# Editing a nanobody against a DUF1018 domain-containing protein

Picture a methionine on a helix, with leucines and other methionines for company and a few aspartates nearby. This is our site on the target, a DUF1018 domain-containing protein. Nothing here has been made or measured: every structure and binding effect is a prediction.

Here is the target: MDARISNDQIACIWTLARKLGMDRDDVHAMAKVASLKDLSMAGAIQMIDLLKEMAGQEVNTVPRGKPTPGEMAKINALMHQLGWDDERLRAFIEKRFHVSHPRFMTDKTARMVIEALKAMAAGGRGERKEAKR

And here is the starting nanobody, numbered sequentially: QVQLQESGGGLVQAGGSLRLSCAASGTIESNGIMGWYRQAPGKERELVASISRRGRTPYADSVKGRFTISRDNAKNTVYLQMNSLKPEDTAVYYCAVLARLRGGNSPARLYWGQGTQVTVSS

Predicted starting complex, target first:
């Protein structure tokens, strides 16, 4: 990949590292680089997301609301279309979205899960498009 | 896989002290960042303190001067000494580790413990 870390991303990493008490050596060891300028843009995004999560700046979470019954029904339909059982859905949500169980999803997370499952199911059957939520 | 085991929670009267411990199992690199978090009922999880390999230790303003974080790198263990406890310190306390696994190119990950209850009565 040609895209490299930006100066704004570098500044963000140092700001978060300071909040966590990390010095320069800590940051470079965690990122496995001799200089932050060696990080790809994707690597920088990943690093920033982890540091934000540890610093208490939530990255993929918002103030919580419950998923709607319609959102849960869509998830259930999509998992059955994929042939998934409840444990496979739980593992997917935990790995991809960092939520330990579907009962703890927010409505924002449920919408992201719906979009991910729709993408995975897109080649399965001659399916109709679901209405956007 | 990394497993985190908290201990030391319990019931204590206001003004008292507790010491929490968290041992990390598994083959993590020694440069991990360890932290303590708490979540009171109905509130967001908050960072209480963190500690780097070199021992820099930022604290939440609400606990400065009362809580001390420390680590034993040989045991992969992080501690939280909590003094002058107040009822508002009542929460489930979690430890966390941000680290890479040893051996290979595994990315850094954030690992969480199951939590230990601290209850401070007035």
């Amino acid at each position: 990949m040609d895209a490299r870390i930006s100066n704004d991303q570098i500044a963000c990493i140092w700001t978060l590292a300071r909040k966590l008490g990390m010095d320069r050596d800590d940051v470079h060891a965690m990122a496995k680089v001799a200089s932050l300028k060696d990080l790809s843009m994707a690597g920088a995004i990943q690093m920033i997301d982890l540091l934000k999560e540890m610093a208490g700046q939530e990255v993929n979470t918002v103030p919580r609301g419950k998923p709607t019954p319609g959102e849960m029904a869509k998830i259930n339909a999509l998992m059955h279309q994929l042939g998934w059982d409840d444990e496979r859905l739980r593992a997917f949500i935990e790995k991809r979205f960092h939520v330990s169980h579907p009962r703890f999803m927010t409505d924002k997370t449920a919408r992201m899960v719906i979009e991910a499952l729709k993408a995975m199911a897109a080649g399965g059957r001659g399916e109709r498009k679901e209405a956007k939520r | 896989q990394v497993q985190l085991q908290e201990s030391g929670g319990g019931l204590v009267q206001a003004g008292g002290s507790l010491r929490l411990s968290c041992a990390a199992s598994g083959t993590i690199e020694s440069n991990g960042i360890m932290g303590w978090y708490r979540q009171a009922p109905g509130k967001e999880r908050e960072l209480v303190a963190s500690i780097s390999r070199r021992g820099r230790t930022p604290y939440a303003d609400s606990v400065k001067g009362r809580f001390t974080i420390s680590r034993d790198n040989a045991k992969n263990t992080v501690y939280l000494q909590m003094n002058s406890l107040k009822p508002e310190d009542t929460a489930v306390y979690y430890c966390a580790v941000l680290a890479r696994l040893r051996g290979g190119n595994s990315p850094a990950r954030l690992y969480w413990g199951q939590g230990t209850q601290v209850t401070v009565s007035s």

That methionine is target M54, which the nanobody initially meets with I33, Y37, L98 and L110. Each trial edits the baseline, our best design so far.

Trial 1. G35->S + S50->R + L98->V + L110->I leaves predicted binding about level. In CDR3, V98 keeps the leucine's contacts with target M30, L50 and M54, and I110 adds target L50. But CDR2's position 50 loses its hydrogen bond to the target's L20 backbone, and S35 in CDR1 finds no steady partner. Gains and losses may cancel, and the baseline stays.

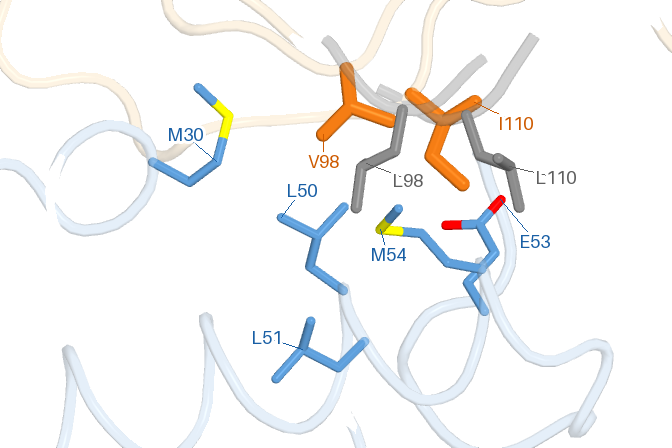
L98->V and L110->I beside target M30, L50 and M54, with old side chains gray, new ones orange and target residues blue. The close-ups each come from a single predicted structure, whose polar contacts are dashed; a bond that most other predictions lack is treated as absent in the text.

Trial 2. R54->Y + P58->H + A108->K + L110->N is predicted to bind worse. In CDR2, tyrosine cannot replace the arginine's salt bridges to target D23 and D25, and in CDR3, K108 leaves target M30. New hydrogen bonds from H58 and N110 apparently fail to compensate.

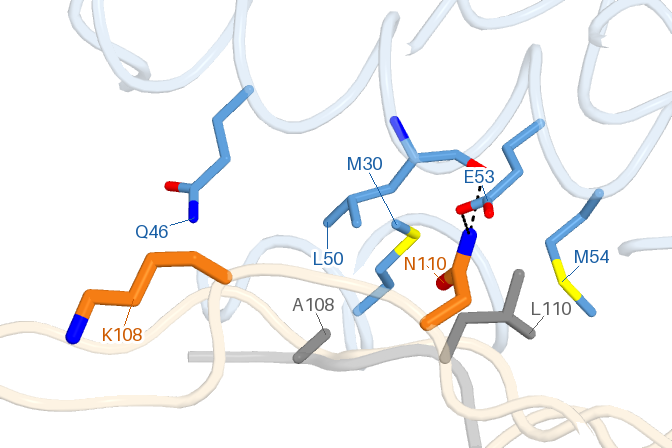
L110->N and A108->K near target M30, L50 and E53.

Trial 3. S52->Y + R53->K + L98->V + A108->L brings a predicted gain. The pose shifts, and CDR2's Y52 lies against target M22 and D26 while hydrogen-bonding to the target's L20 backbone. K53 bonds to the backbone of target A29. V98 touches less than leucine did and L108 only grazes the target, so CDR2 is the likelier source. All four edits enter the baseline.

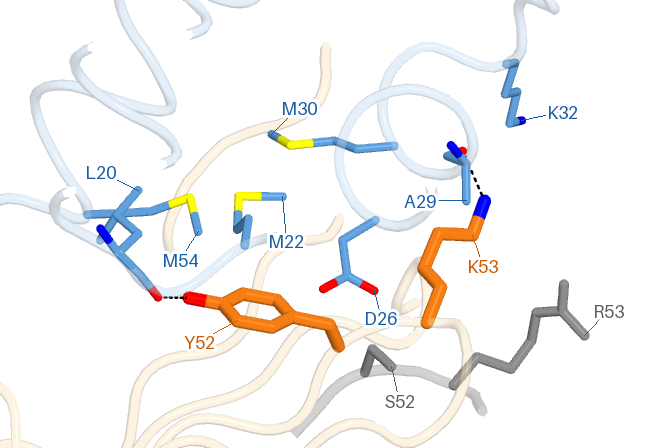
S52->Y and R53->K near target L20, M22, D26 and A29, with the old binder laid onto the new pose.

Trial 4. With Y52->F + R54->H + P58->A + L108->V, computed binding goes down sharply. Phenylalanine still covers target M22 and D26 but, lacking a hydroxyl, loses the backbone bond. H54 gives up the salt bridge to target D25, and A58 hardly reaches target G21. Any of these could contribute.

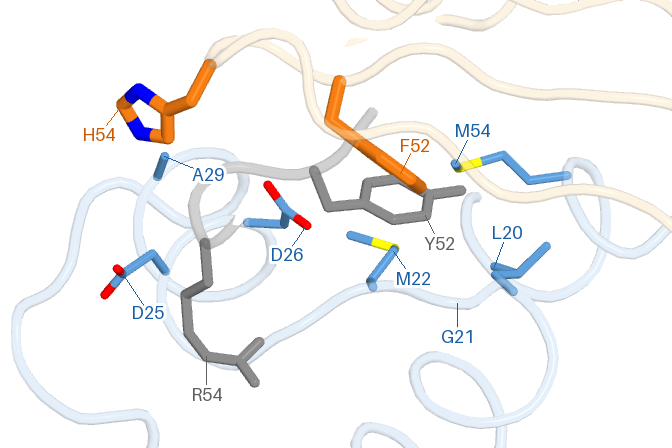
Y52->F and R54->H near target L20, M22, D25 and D26.

Trial 5. Y52->S + K53->R + R54->L + R56->N gives a predicted loss. S52, R53 and L54 all engage target D26. However, the bond from position 52 to target L20 goes, as do the salt bridges from 54 and 56, which may outweigh the new contacts.

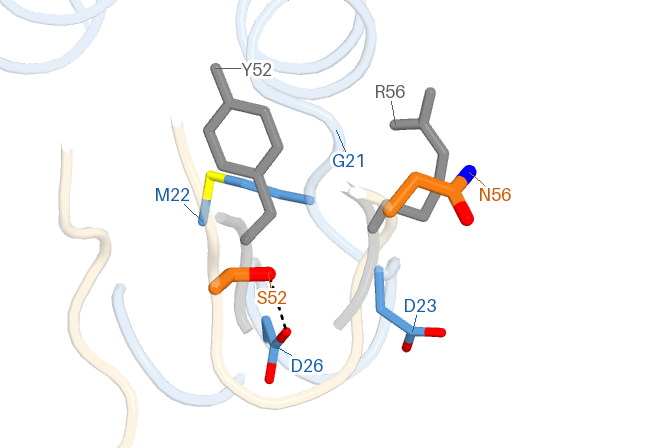
Y52->S and R56->N near target G21, D23 and D26, with the old binder laid onto the new pose.

Trial 6. For Y52->F + R56->E + L108->Y + R109->Y, predicted affinity falls steeply. No reliable pose emerges, so we reason from the baseline. There, R56 pairs with target D23 and D26, which would probably repel a glutamate. The hydroxyl at 52 is also missing again.

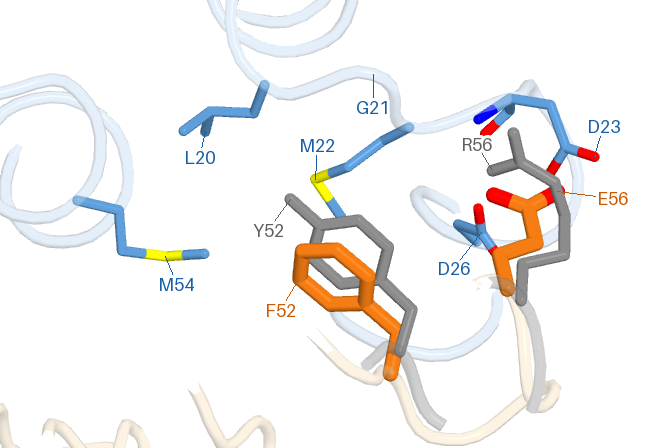
Y52->F and R56->E near target L20, D23 and D26, with the variant laid onto the baseline pose.

Trial 7. With S30->K + R56->N + R100->K + L108->M, predicted affinity rises. In CDR3, M108 settles against target M30 and L50, where leucine made only glancing contact; a flexible, oily chain plausibly suits that patch. N56 gives up salt bridges but hydrogen-bonds to target D26 and the target's G21 backbone. K30 in CDR1 has no steady contact, and K100, like the arginine, sits near the positive target K32. No edit is isolated, and all four join the baseline.

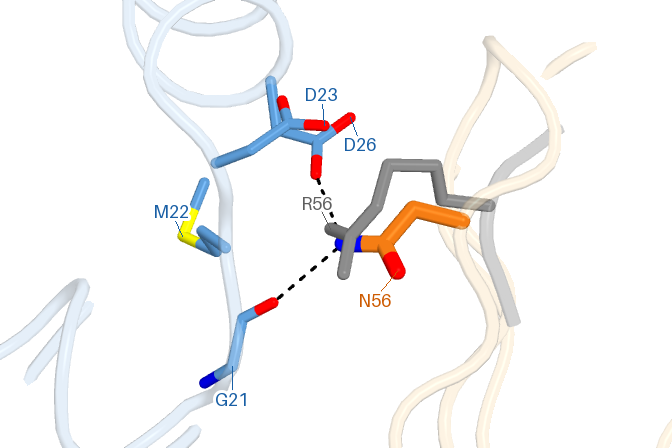
R56->N near target G21, D23 and D26.

Trial 8. Y52->S + R54->L + N56->R + P58->L is predicted to bind far worse. The model cannot place it with confidence. All four CDR2 residues being replaced touch the target between L20 and D26, so this may dismantle much of that loop's hold.

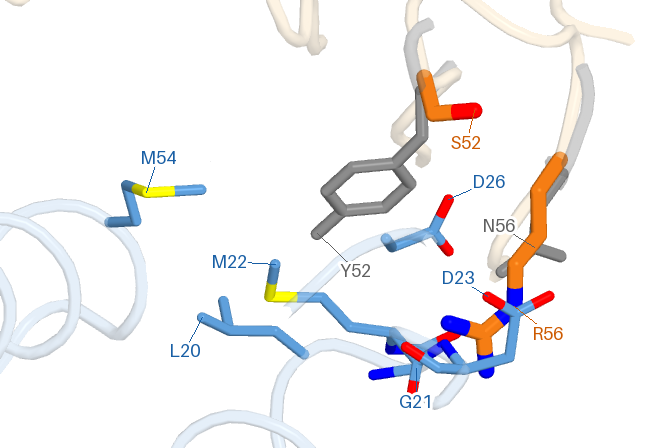
N56->R and Y52->S near target L20, G21 and D26, with the variant laid onto the baseline pose.

Trial 9. Y52->W + R54->Y + R109->L + L110->G produces a large predicted loss. The pose is uncertain, leaving the cause open. Tryptophan is bulkier than tyrosine and lacks its hydroxyl, while glycine removes the side chain that rests on target E53.

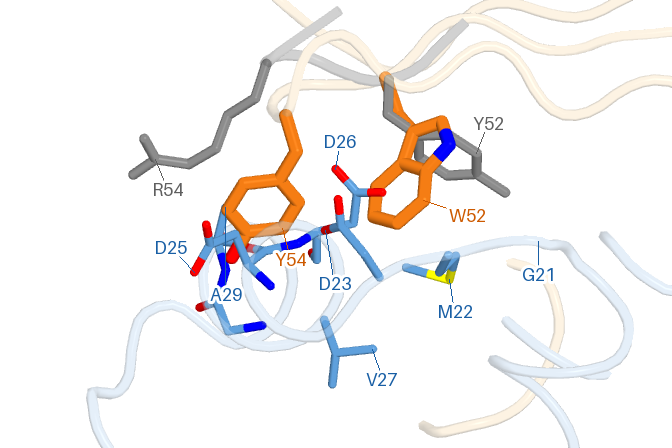
Y52->W and R54->Y near target M22, D25 and D26, with the variant laid onto the baseline pose.

Trial 10. After Y52->S + P58->L + V98->L + K100->R, computed binding goes down a long way. L98 adds target M30, and R100 bonds to that residue's backbone. In CDR2, though, S52 holds only target D26, L58 moves off target G21, and N56 loses its bond there. Extra CDR3 contact seems unable to offset this.

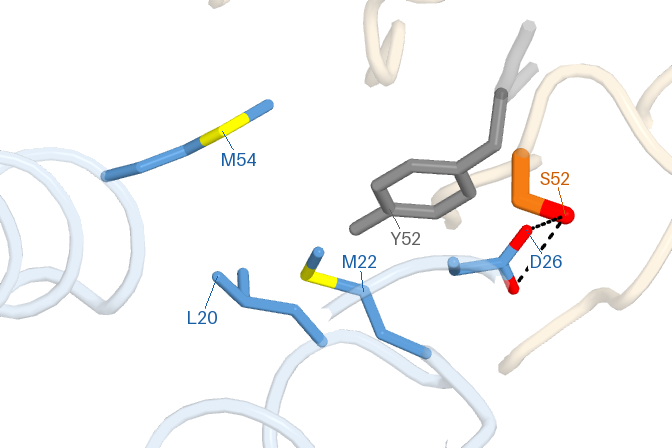
Y52->S near target L20, M22 and D26.

Trial 11. Y52->R + R54->E + N56->L + V98->I sends predicted affinity far lower. Without a trustworthy pose we can only infer why: E54 would bring negative charge toward target D25, and leucine cannot make the asparagine's side-chain hydrogen bonds.

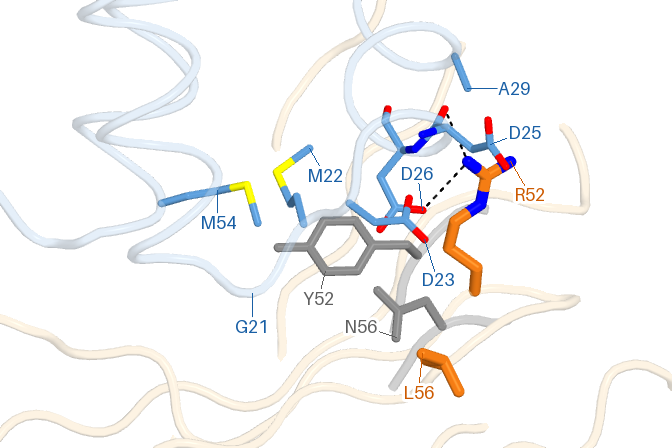
Y52->R and N56->L near target G21, D23 and D26.

Trial 12. I33->T + Y52->N + V98->K + K100->G is predicted to bind much worse. Its placement is unresolved. In the baseline, CDR1's I33 and CDR3's V98 together cover target M30, L50 and M54, a greasy surface likely ill suited to a polar threonine and a charged lysine.

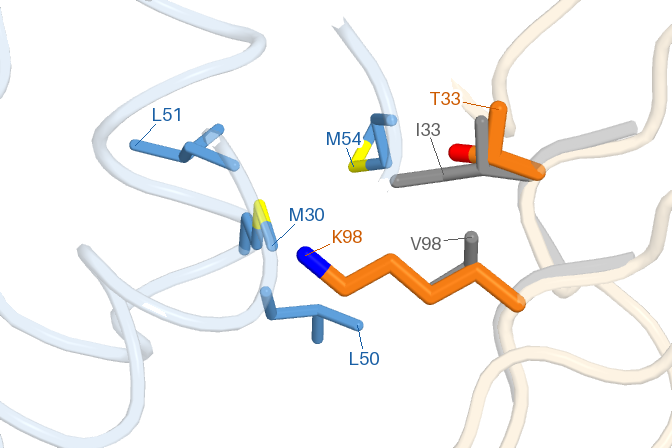
V98->K and I33->T near target M30, L50 and M54, with the variant laid onto the baseline pose.

Trial 13. Y52->S + V98->L + K100->R + M108->A comes out as a predicted loss. A108 keeps target M30 but loses target L50, and S52 again holds only target D26. Three edits are shared with trial 10, where the drop is larger, hinting that P58->L costs more here than M108->A.

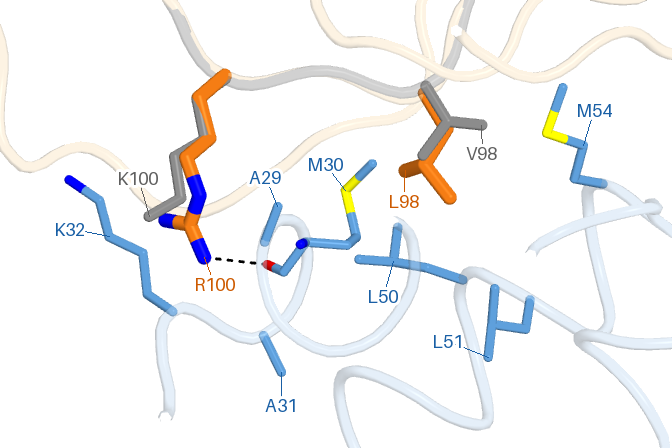
V98->L and K100->R near target M30, K32 and M54, with the old binder laid onto the new pose.

Trial 14. With Y52->S + N56->Y + P58->L + M108->A, computed binding goes down heavily. There is no dependable pose to explain it. A ring at 56 may not replace the one removed from 52, and alanine shortens the reach toward target L50.

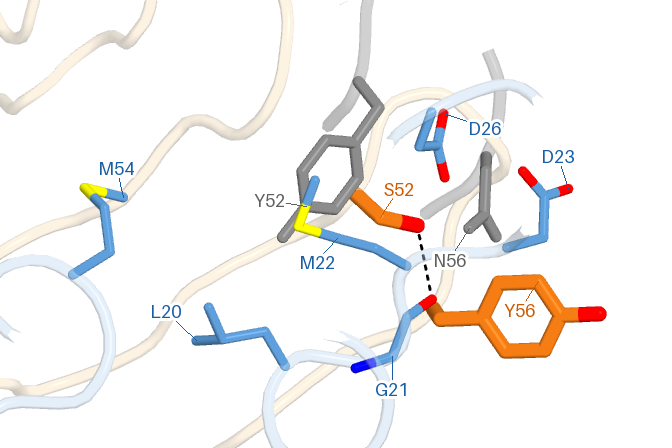
Y52->S and N56->Y near target G21, M22 and D26.

Trial 15. I33->T + Y52->K + N56->Y + K100->S yields a steep predicted loss. Again the binding geometry is unclear. Removing the positive charge near target K32 sounds helpful, but any benefit may be swamped by changing the residues that meet target M22, D26 and M54.

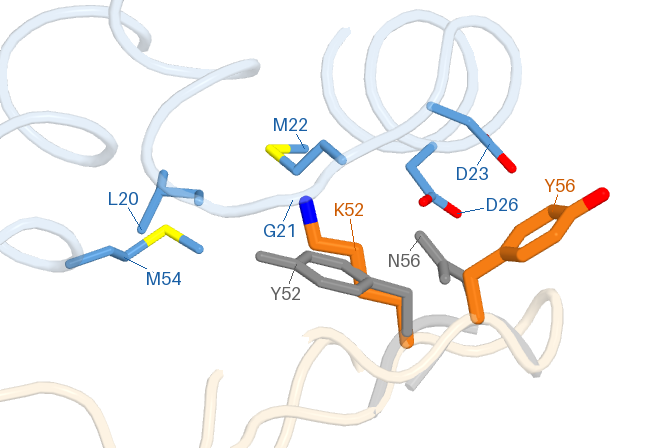
Y52->K and N56->Y near target M22, D26 and M54, with the variant laid onto the baseline pose.

Trial 16. For Y52->K + N56->R + P58->L + M108->Y, predicted affinity falls greatly. K52 forms salt bridges with target D23 and D26, but gives up target L20 and M22. R56 only brushes the target, and Y108 loses target L50. Matching charges is apparently not enough.

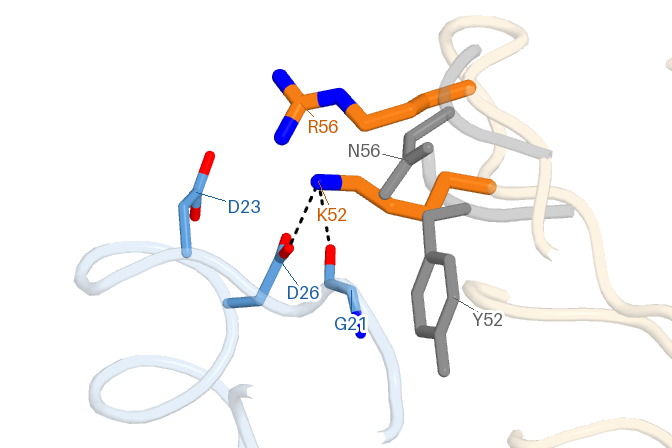
Y52->K and N56->R near target G21, D23 and D26, with the old binder laid onto the new pose.

The best design overall comes from trial 7, carrying S30->K + S52->Y + R53->K + R56->N + L98->V + R100->K + A108->M. It is predicted to bind better than the start, with moderate confidence in its interface.

Here is its sequence: QVQLQESGGGLVQAGGSLRLSCAASGTIEKNGIMGWYRQAPGKERELVASIYKRGNTPYADSVKGRFTISRDNAKNTVYLQMNSLKPEDTAVYYCAVVAKLRGGNSPMRLYWGQGTQVTVSS

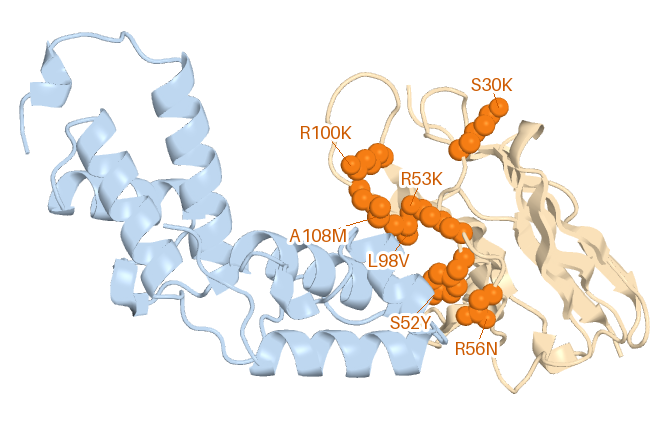
The final complex, with the target pale blue, the binder pale orange and side chains that differ from the start as orange spheres.

So what does this target want? Along its L20 to D26 stretch, the predictions favor tyrosine at nanobody position 52, combining a ring against target M22 with a backbone hydrogen bond. They also favor R54 beside target D25, P58 against target G21, and a hydrogen-bonding side chain such as asparagine at 56. Every variant that replaces Y52, R54 or P58 is predicted to bind worse, though always with other edits alongside.

Over target M30, L50 and M54, the predictions favor hydrophobic side chains, namely the nanobody's I33, V98 and M108, with framework Y37 bonding to the target's M54 backbone and L110 resting on target E53. They argue against acidic residues facing the aspartates, polar or charged ones on the oily patch, and trading the tyrosine's fit for extra salt bridges.